Side-chain recognition between a minibinder and a Uma2 family endonuclease

The target was a Uma2 family endonuclease from Bacteroidota: MISQATAAARPFKTKKKRLTYEDYARLTPPDSGNYELHNGQIIHMPSPTPLHQDMVGELYSHMKAYAKANKLGKVYIAPLDTLFDQFNTFQPDVLFISKERLEIIGDKKIEAAPDLVVEVLSGGNTRKEMLHKKQTYETFGVREYWLIDLKKETVTQYLLQEGEFKSTRFSFDEETVSVALPGYKVCLKKVLD

The starting design was a minibinder of 63 residues: MITVNEASFTDEELEELKEIFKKNKRFRYMNVRFVRKKDSPSEQGEQVFAFLKELLKEYRKKK

Predicted starting complex, target first:
Amino acid sequence: MISQATAAARPFKTKKKRLTYEDYARLTPPDSGNYELHNGQIIHMPSPTPLHQDMVGELYSHMKAYAKANKLGKVYIAPLDTLFDQFNTFQPDVLFISKERLEIIGDKKIEAAPDLVVEVLSGGNTRKEMLHKKQTYETFGVREYWLIDLKKETVTQYLLQEGEFKSTRFSFDEETVSVALPGYKVCLKKVLD
Amino acid sequence: MITVNEASFTDEELEELKEIFKKNKRFRYMNVRFVRKKDSPSEQGEQVFAFLKELLKEYRKKK
């Protein structure tokens, strides 16, 4: 735009009304597990790579077996919607819900923050998207959040302490010990073998 | 800690919110505190204001 006199009359795309969960549920196909709702914006998620799927699947199986054997709650794997508020619905790669909070499991979606969330970083995620997810997990009370970086072979463990995440980083060669899933520990390098 | 300005809600709304958070394990680890009578709320508190209003709306539908 060369003329300053016309800038005040132009419509802005900013401040557009955010899409709600109802909009997201209507606008995304019911058999499609490749969408999330981020601050009112529908985001298409890329398909997983085989390595991403290996990590998610092996970790899910390992966590689920532990939680079931110890009667601690339920473990789920993506795709599965988790609703945080009307503007934020994500599909965490793996999640755990303690037996005391099973009421949050709805017919079609998880209806509040899980106790533990695991995300395996993909090449398609932006820094902005990952920061937004971390902030949402923190705000709505995810007790423990694992961000797994397959390229760097690290786990960043966020633990919620008085409403704020405190982080510790581990390599895949180290044992990562969960707080939200009591007694659970895993060496991710061994889980991928 | 999310701090929310009490002045943004009526006394009835505050009591209803306290009841919702007391009874509902859905929000057990959501650390919300209702404080500050004359100062601005935290930025997190402003971000969750719409969520809290939605909770009140749902609570009142069950009456």

The site combined loops, strands and helices of the target. In one binder loop, the backbones of Lys25 and Arg26 hydrogen-bonded to target Arg101, Tyr29 lay against target Arg101, Gly141 and Arg143, and Met30 met target Phe140. From the binder's second helix, Phe51 rested on target Asp85 and Phe140. All structures and binding effects described here were computed, not measured. Each round altered the reference, meaning the best binder up to that point, and was judged against it.

Round 1 put leucine in place of Arg26 and isoleucine in place of Met30, for a predicted loss. Arg26 had packed against target Ile104 and Ala112, and Met30 against target Phe140. The variant could not be placed reliably on the target. Shorter, branched side chains may have lacked the necessary reach, though neither substitution was tested alone.

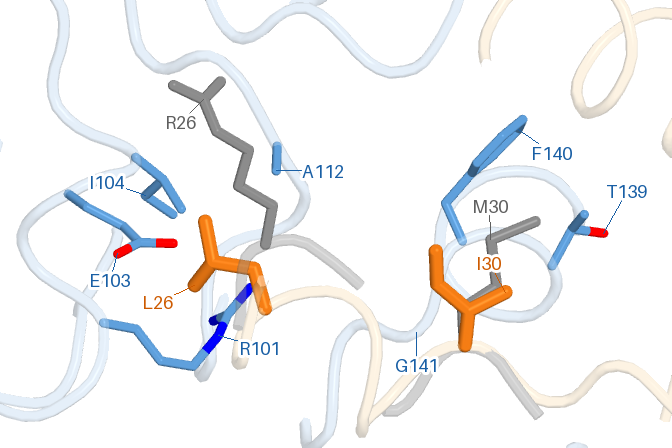
Leu26 and Ile30 overlaid on the reference pose near target Ile104, Ala112 and Phe140, with old side chains gray, new ones orange and target residues blue. Throughout, dashed lines are the polar contacts of just the one model drawn; the text goes by what most predictions agree on, which may be fewer bonds.

Round 2, with lysine in place of both Ser8 and Asn31 and tyrosine in place of Phe49, came out ahead in the prediction. Asn31 had hydrogen-bonded to the backbone of target Glu162. Lys31 instead formed a salt bridge with that glutamate and lay against it and target Gly163. Positions 8 and 49 made no persistent contact before or after, so the charge pair was a plausible but unproven cause. All three substitutions entered the reference.

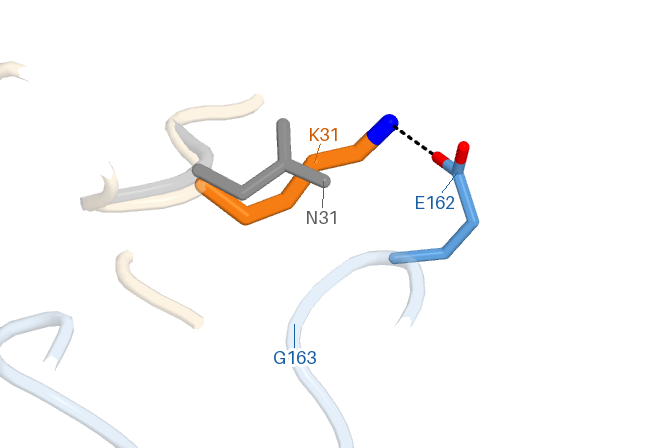
Lysine in place of Asn31, beside target Glu162 and Gly163.

In round 3, arginine in place of Lys25, phenylalanine in place of Gln47 and lysine in place of Glu54 were together expected to reduce affinity. Lys25 had engaged target Arg101 and Glu103, Glu54 had touched target Gln86, and Gln47 had grazed a polar patch including target Arg18, Asn39 and Asp85. A phenyl ring may have suited that patch poorly, but the variant gave no dependable binding geometry to examine.

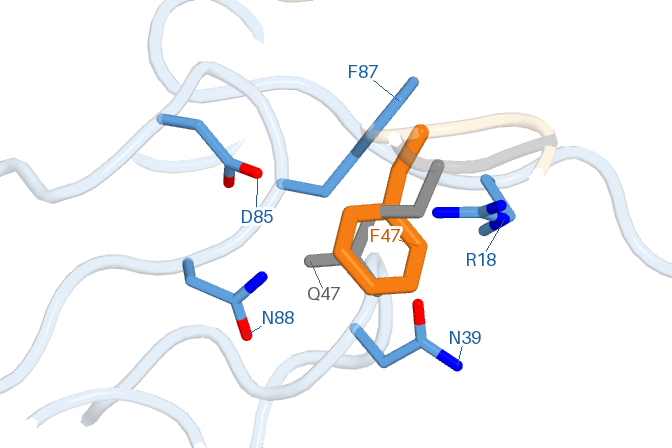
Phenylalanine in place of Gln47, near target Arg18, Asn39 and Asp85.

Round 4 tried alanine in place of Gly45 and left predicted binding essentially unchanged. Neither residue at this position in the second helix held a contact with the target, and the reference kept its glycine.

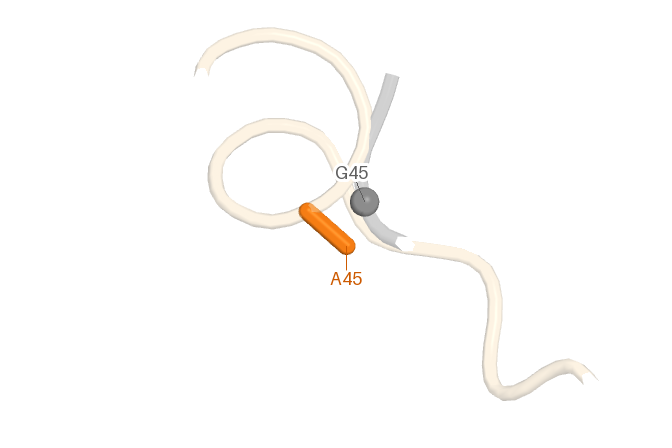
Alanine in place of Gly45, with no target residue near enough to draw.

Round 5 brought aspartate in place of Asn24 and tyrosine in place of Ala50, a predicted gain. Ala50 had only brushed target Gln86 and Phe87, whereas Tyr50 packed against Phe87, suggesting that the larger ring covered exposed aromatic surface. Position 24 gave up a marginal contact with target Glu103. Both substitutions were carried forward, their separate contributions unknown.

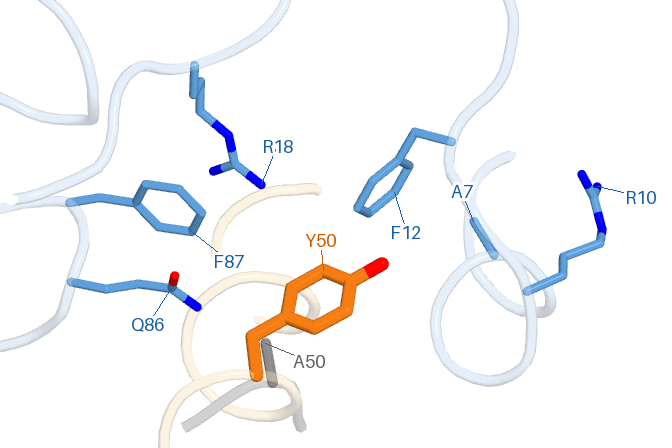
Tyrosine in place of Ala50, near target Gln86 and Phe87.

Round 6 combined valine in place of Tyr29, arginine in place of Lys31 and tryptophan in place of Glu46, and came out far behind in the prediction. Tyr29 had covered target Gly141 and Arg143, Lys31 had paired with target Glu162, and Glu46 had just reached target Arg18. With three parts of the interface altered and the variant's placement uncertain, the loss could not be apportioned.

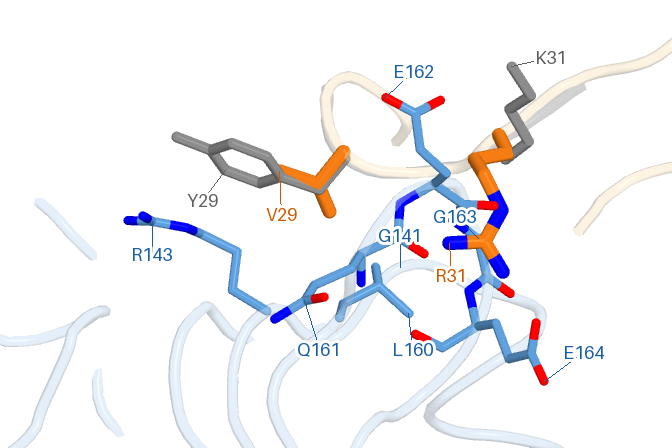
Val29 and Arg31 overlaid on the reference pose near target Gly141, Arg143 and Glu162.

In round 7, glutamine in place of Met1 and arginine in place of Glu46 produced a large predicted loss. Binder Met1 had only skimmed target Glu138, Thr139 and Gly163, as Glu46 had target Arg18. No convincing complex emerged. Repulsion between the new arginine and target Arg18 was one possible contributor.

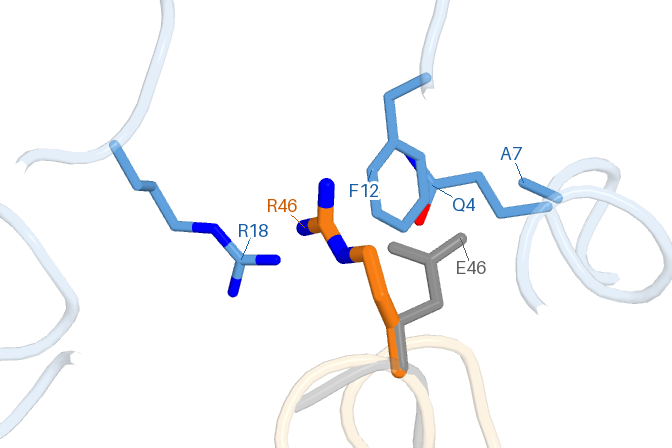
Arg46 overlaid on the reference pose near target Phe12 and Arg18.

Round 8 tested tyrosine in place of Glu46, which was expected to reduce affinity sharply. Like the glutamate, the tyrosine made only glancing contact with target Arg18, yet the binder shifted and its Lys25 lost a hydrogen bond to the backbone of target Glu100. This single substitution showed that position 46 mattered more than its sparse contacts implied, perhaps because opposite charges attract even without close packing.

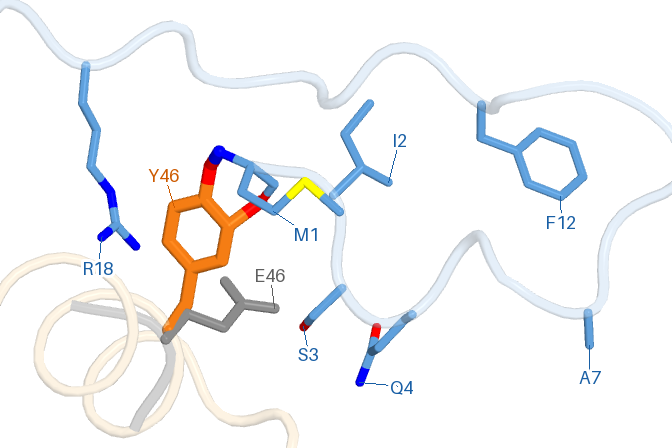
Tyrosine in place of Glu46, near target Phe12 and Arg18.

Round 9 put glutamine in place of Glu43 and serine in place of Gln47, a pair expected to enhance affinity. Both old residues had touched the target only lightly. Gln43 now lay along target Arg18 and hydrogen-bonded to target Asn39, while Ser47 hydrogen-bonded to Arg18. An amide can donate hydrogen bonds as well as accept them, and the small hydroxyl may have fitted more readily beside the arginine. Both substitutions joined the reference, in which Glu46 now formed a salt bridge with target Arg18.

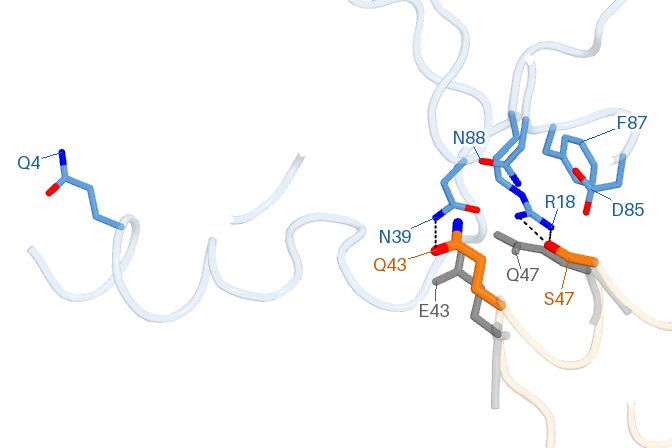
Glutamine in place of Glu43 and serine in place of Gln47, near target Arg18, Asn39 and Phe87.

With valine in place of Arg28, methionine in place of Gln43 and leucine in place of Phe51, round 10 fell far behind in the prediction. Position 28 stayed peripheral. Met43, lacking an amide, held neither target Arg18 nor Asn39, and Leu51 kept target Phe140 but no longer reached Asp85. Binder Arg26 also came away from target Ile104, so several losses probably added up.

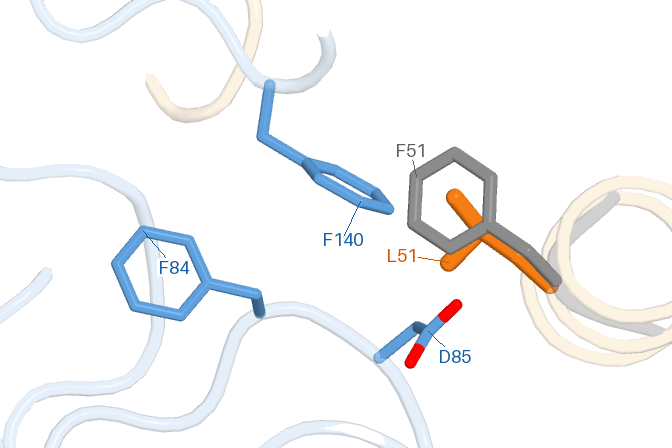
Leucine in place of Phe51, near target Phe84, Asp85 and Phe140.

Round 11 set proline in place of Arg28 and glutamate in place of both Gln43 and Tyr50, giving a predicted loss. Pro28 gained packing against target Arg101, and Glu50 still lay on target Phe87. Glu43, however, made no lasting contact, Ser47 lost its hydrogen bond to target Arg18, and Lys31 lost its salt bridge to target Glu162. The added packing apparently did not make up for these polar interactions.

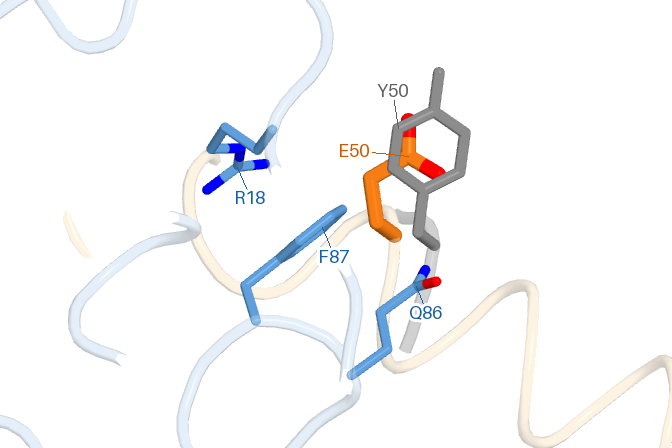
Glutamate in place of Tyr50, near target Arg18, Gln86 and Phe87.

In round 12, histidine in place of Arg26, tryptophan in place of Met30 and alanine in place of Glu46 were expected to reduce affinity greatly. Alanine could not preserve the salt bridge to target Arg18, and rigid rings may have fitted badly where flexible chains had met target Ile104, Ala112 and Phe140. The modelled complex was too uncertain to confirm either explanation.

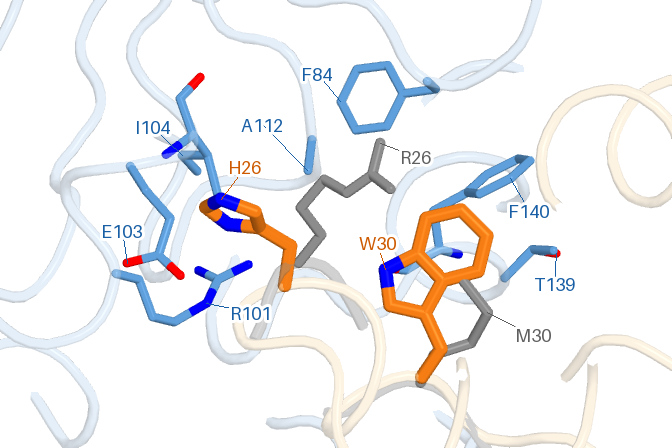
His26 and Trp30 overlaid on the reference pose near target Ile104, Ala112 and Phe140.

Round 13 introduced serine in place of Arg28, asparagine in place of Gln43 and aspartate in place of Glu46, with a large predicted loss. The binder sat differently, and none of the new residues kept hold of the target. Positions 43 and 46 retained their functional groups but were each a methylene shorter, which suggested that reaching target Arg18 and Asn39 depended on length as well as chemistry.

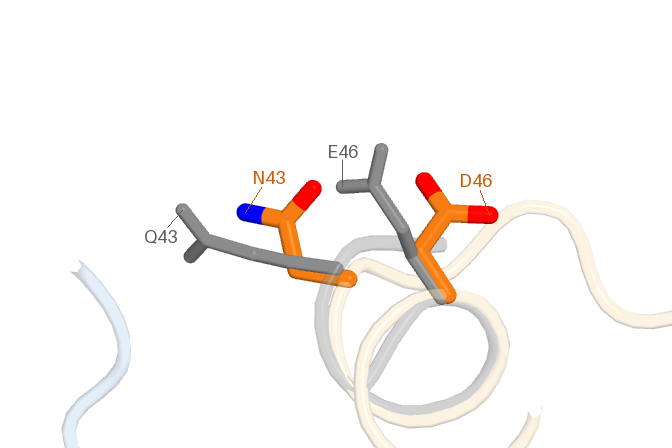
Asparagine in place of Gln43 and aspartate in place of Glu46, with the old binder overlaid on the new pose and no target residue near enough to draw.

Round 14, with proline in place of Lys25, arginine in place of Tyr29 and leucine in place of Gln43, came out far behind in the prediction. Lys25 had contacted target Glu100, Arg101 and Glu103, and proline may have distorted its loop. Arg29 put a positive charge where tyrosine had met target Arg143, and leucine had no amide to offer target Asn39. Without a trustworthy model of the complex, these remained possible causes only.

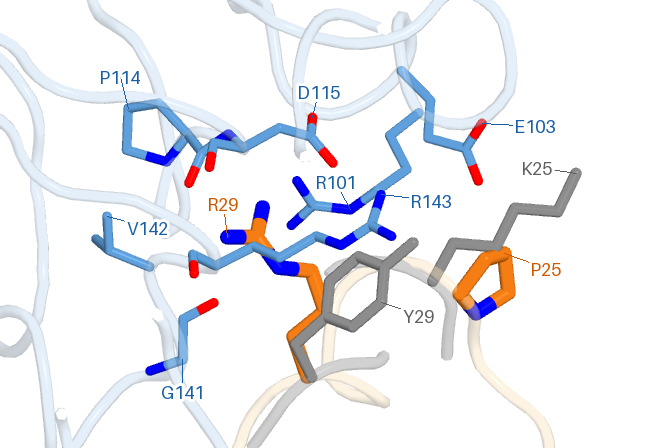
Pro25 and Arg29 overlaid on the reference pose near target Arg101, Glu103 and Arg143.

Round 15 again put alanine in place of Gly45, this time for a predicted gain, and it entered the reference. The contacts did not explain the result: Ala45 made no consistent contact, and Lys25 ceased packing against target Glu103. Alanine favors helices more than glycine does. Since it had made no difference in round 4, a steadier helix may have helped only after positions 43, 47 and 50 had engaged the target.

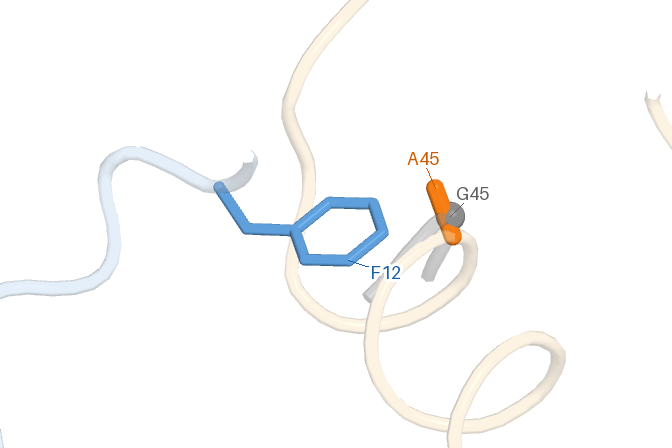
Alanine in place of Gly45, with target Phe12.

In round 16, leucine in place of Arg28 and glutamate in place of Gln43 were expected to reduce affinity. Position 28 remained at the fringe, while Glu43 lost the hydrogen bonds to target Arg18 and Asn39 and the packing on Arg18. Glu46 also lost its salt bridge, and Ser47 a contact it had made with target Phe87. A new backbone hydrogen bond between binder Met1 and target Gly163 evidently did not compensate.

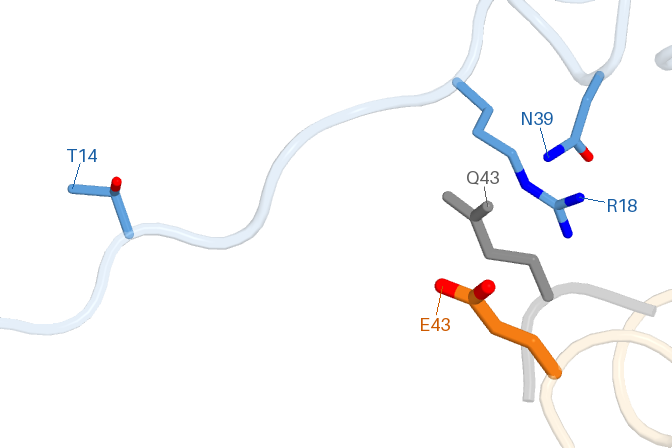
Glutamate in place of Gln43, near target Thr14, Arg18 and Asn39.

The best design was the reference from round 15, far ahead of the start in the prediction. It carried Lys8, Asp24, Lys31, Gln43, Ala45, Ser47, Tyr49 and Tyr50: MITVNEAKFTDEELEELKEIFKKDKRFRYMKVRFVRKKDSPSQQAESVYYFLKELLKEYRKKK

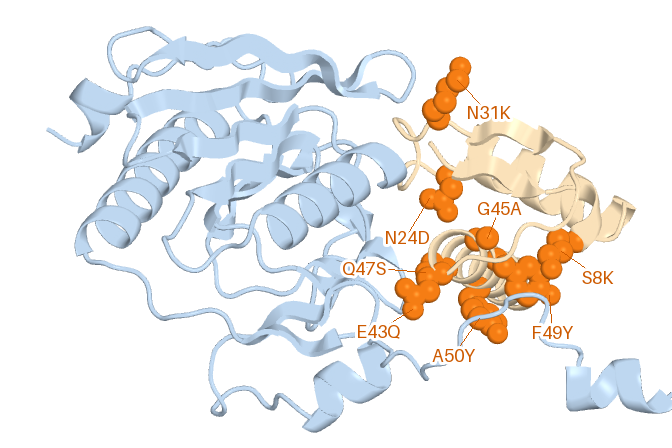
The whole final complex, with the target pale blue, the binder pale orange and side chains that differ from the start as orange spheres.

The predictions favored a binder helix that met target Arg18 and Asn39 with a full-length neutral amide at 43, glutamate at 46 and a small hydroxyl at 47. The same helix did best with alanine at 45 and aromatic rings at 50 and 51, against target Phe87 and Phe140 respectively. In the binder loop, the favored arrangement kept Lys25 and Arg26 bonded through their backbones to target Arg101, Tyr29 against target Gly141 and Arg143, flexible Met30 on target Phe140, and Lys31 paired with target Glu162.

The clearest thing to avoid was replacing Glu46, since every variant that did so suffered a large predicted loss. The predictions also disfavored variants with an acidic, shorter or hydrophobic residue at 43, or with branched or aromatic residues at 26 and 30. Only positions 45 and 46 were changed alone, so the other preferences rested on combined substitutions and their modelled contacts.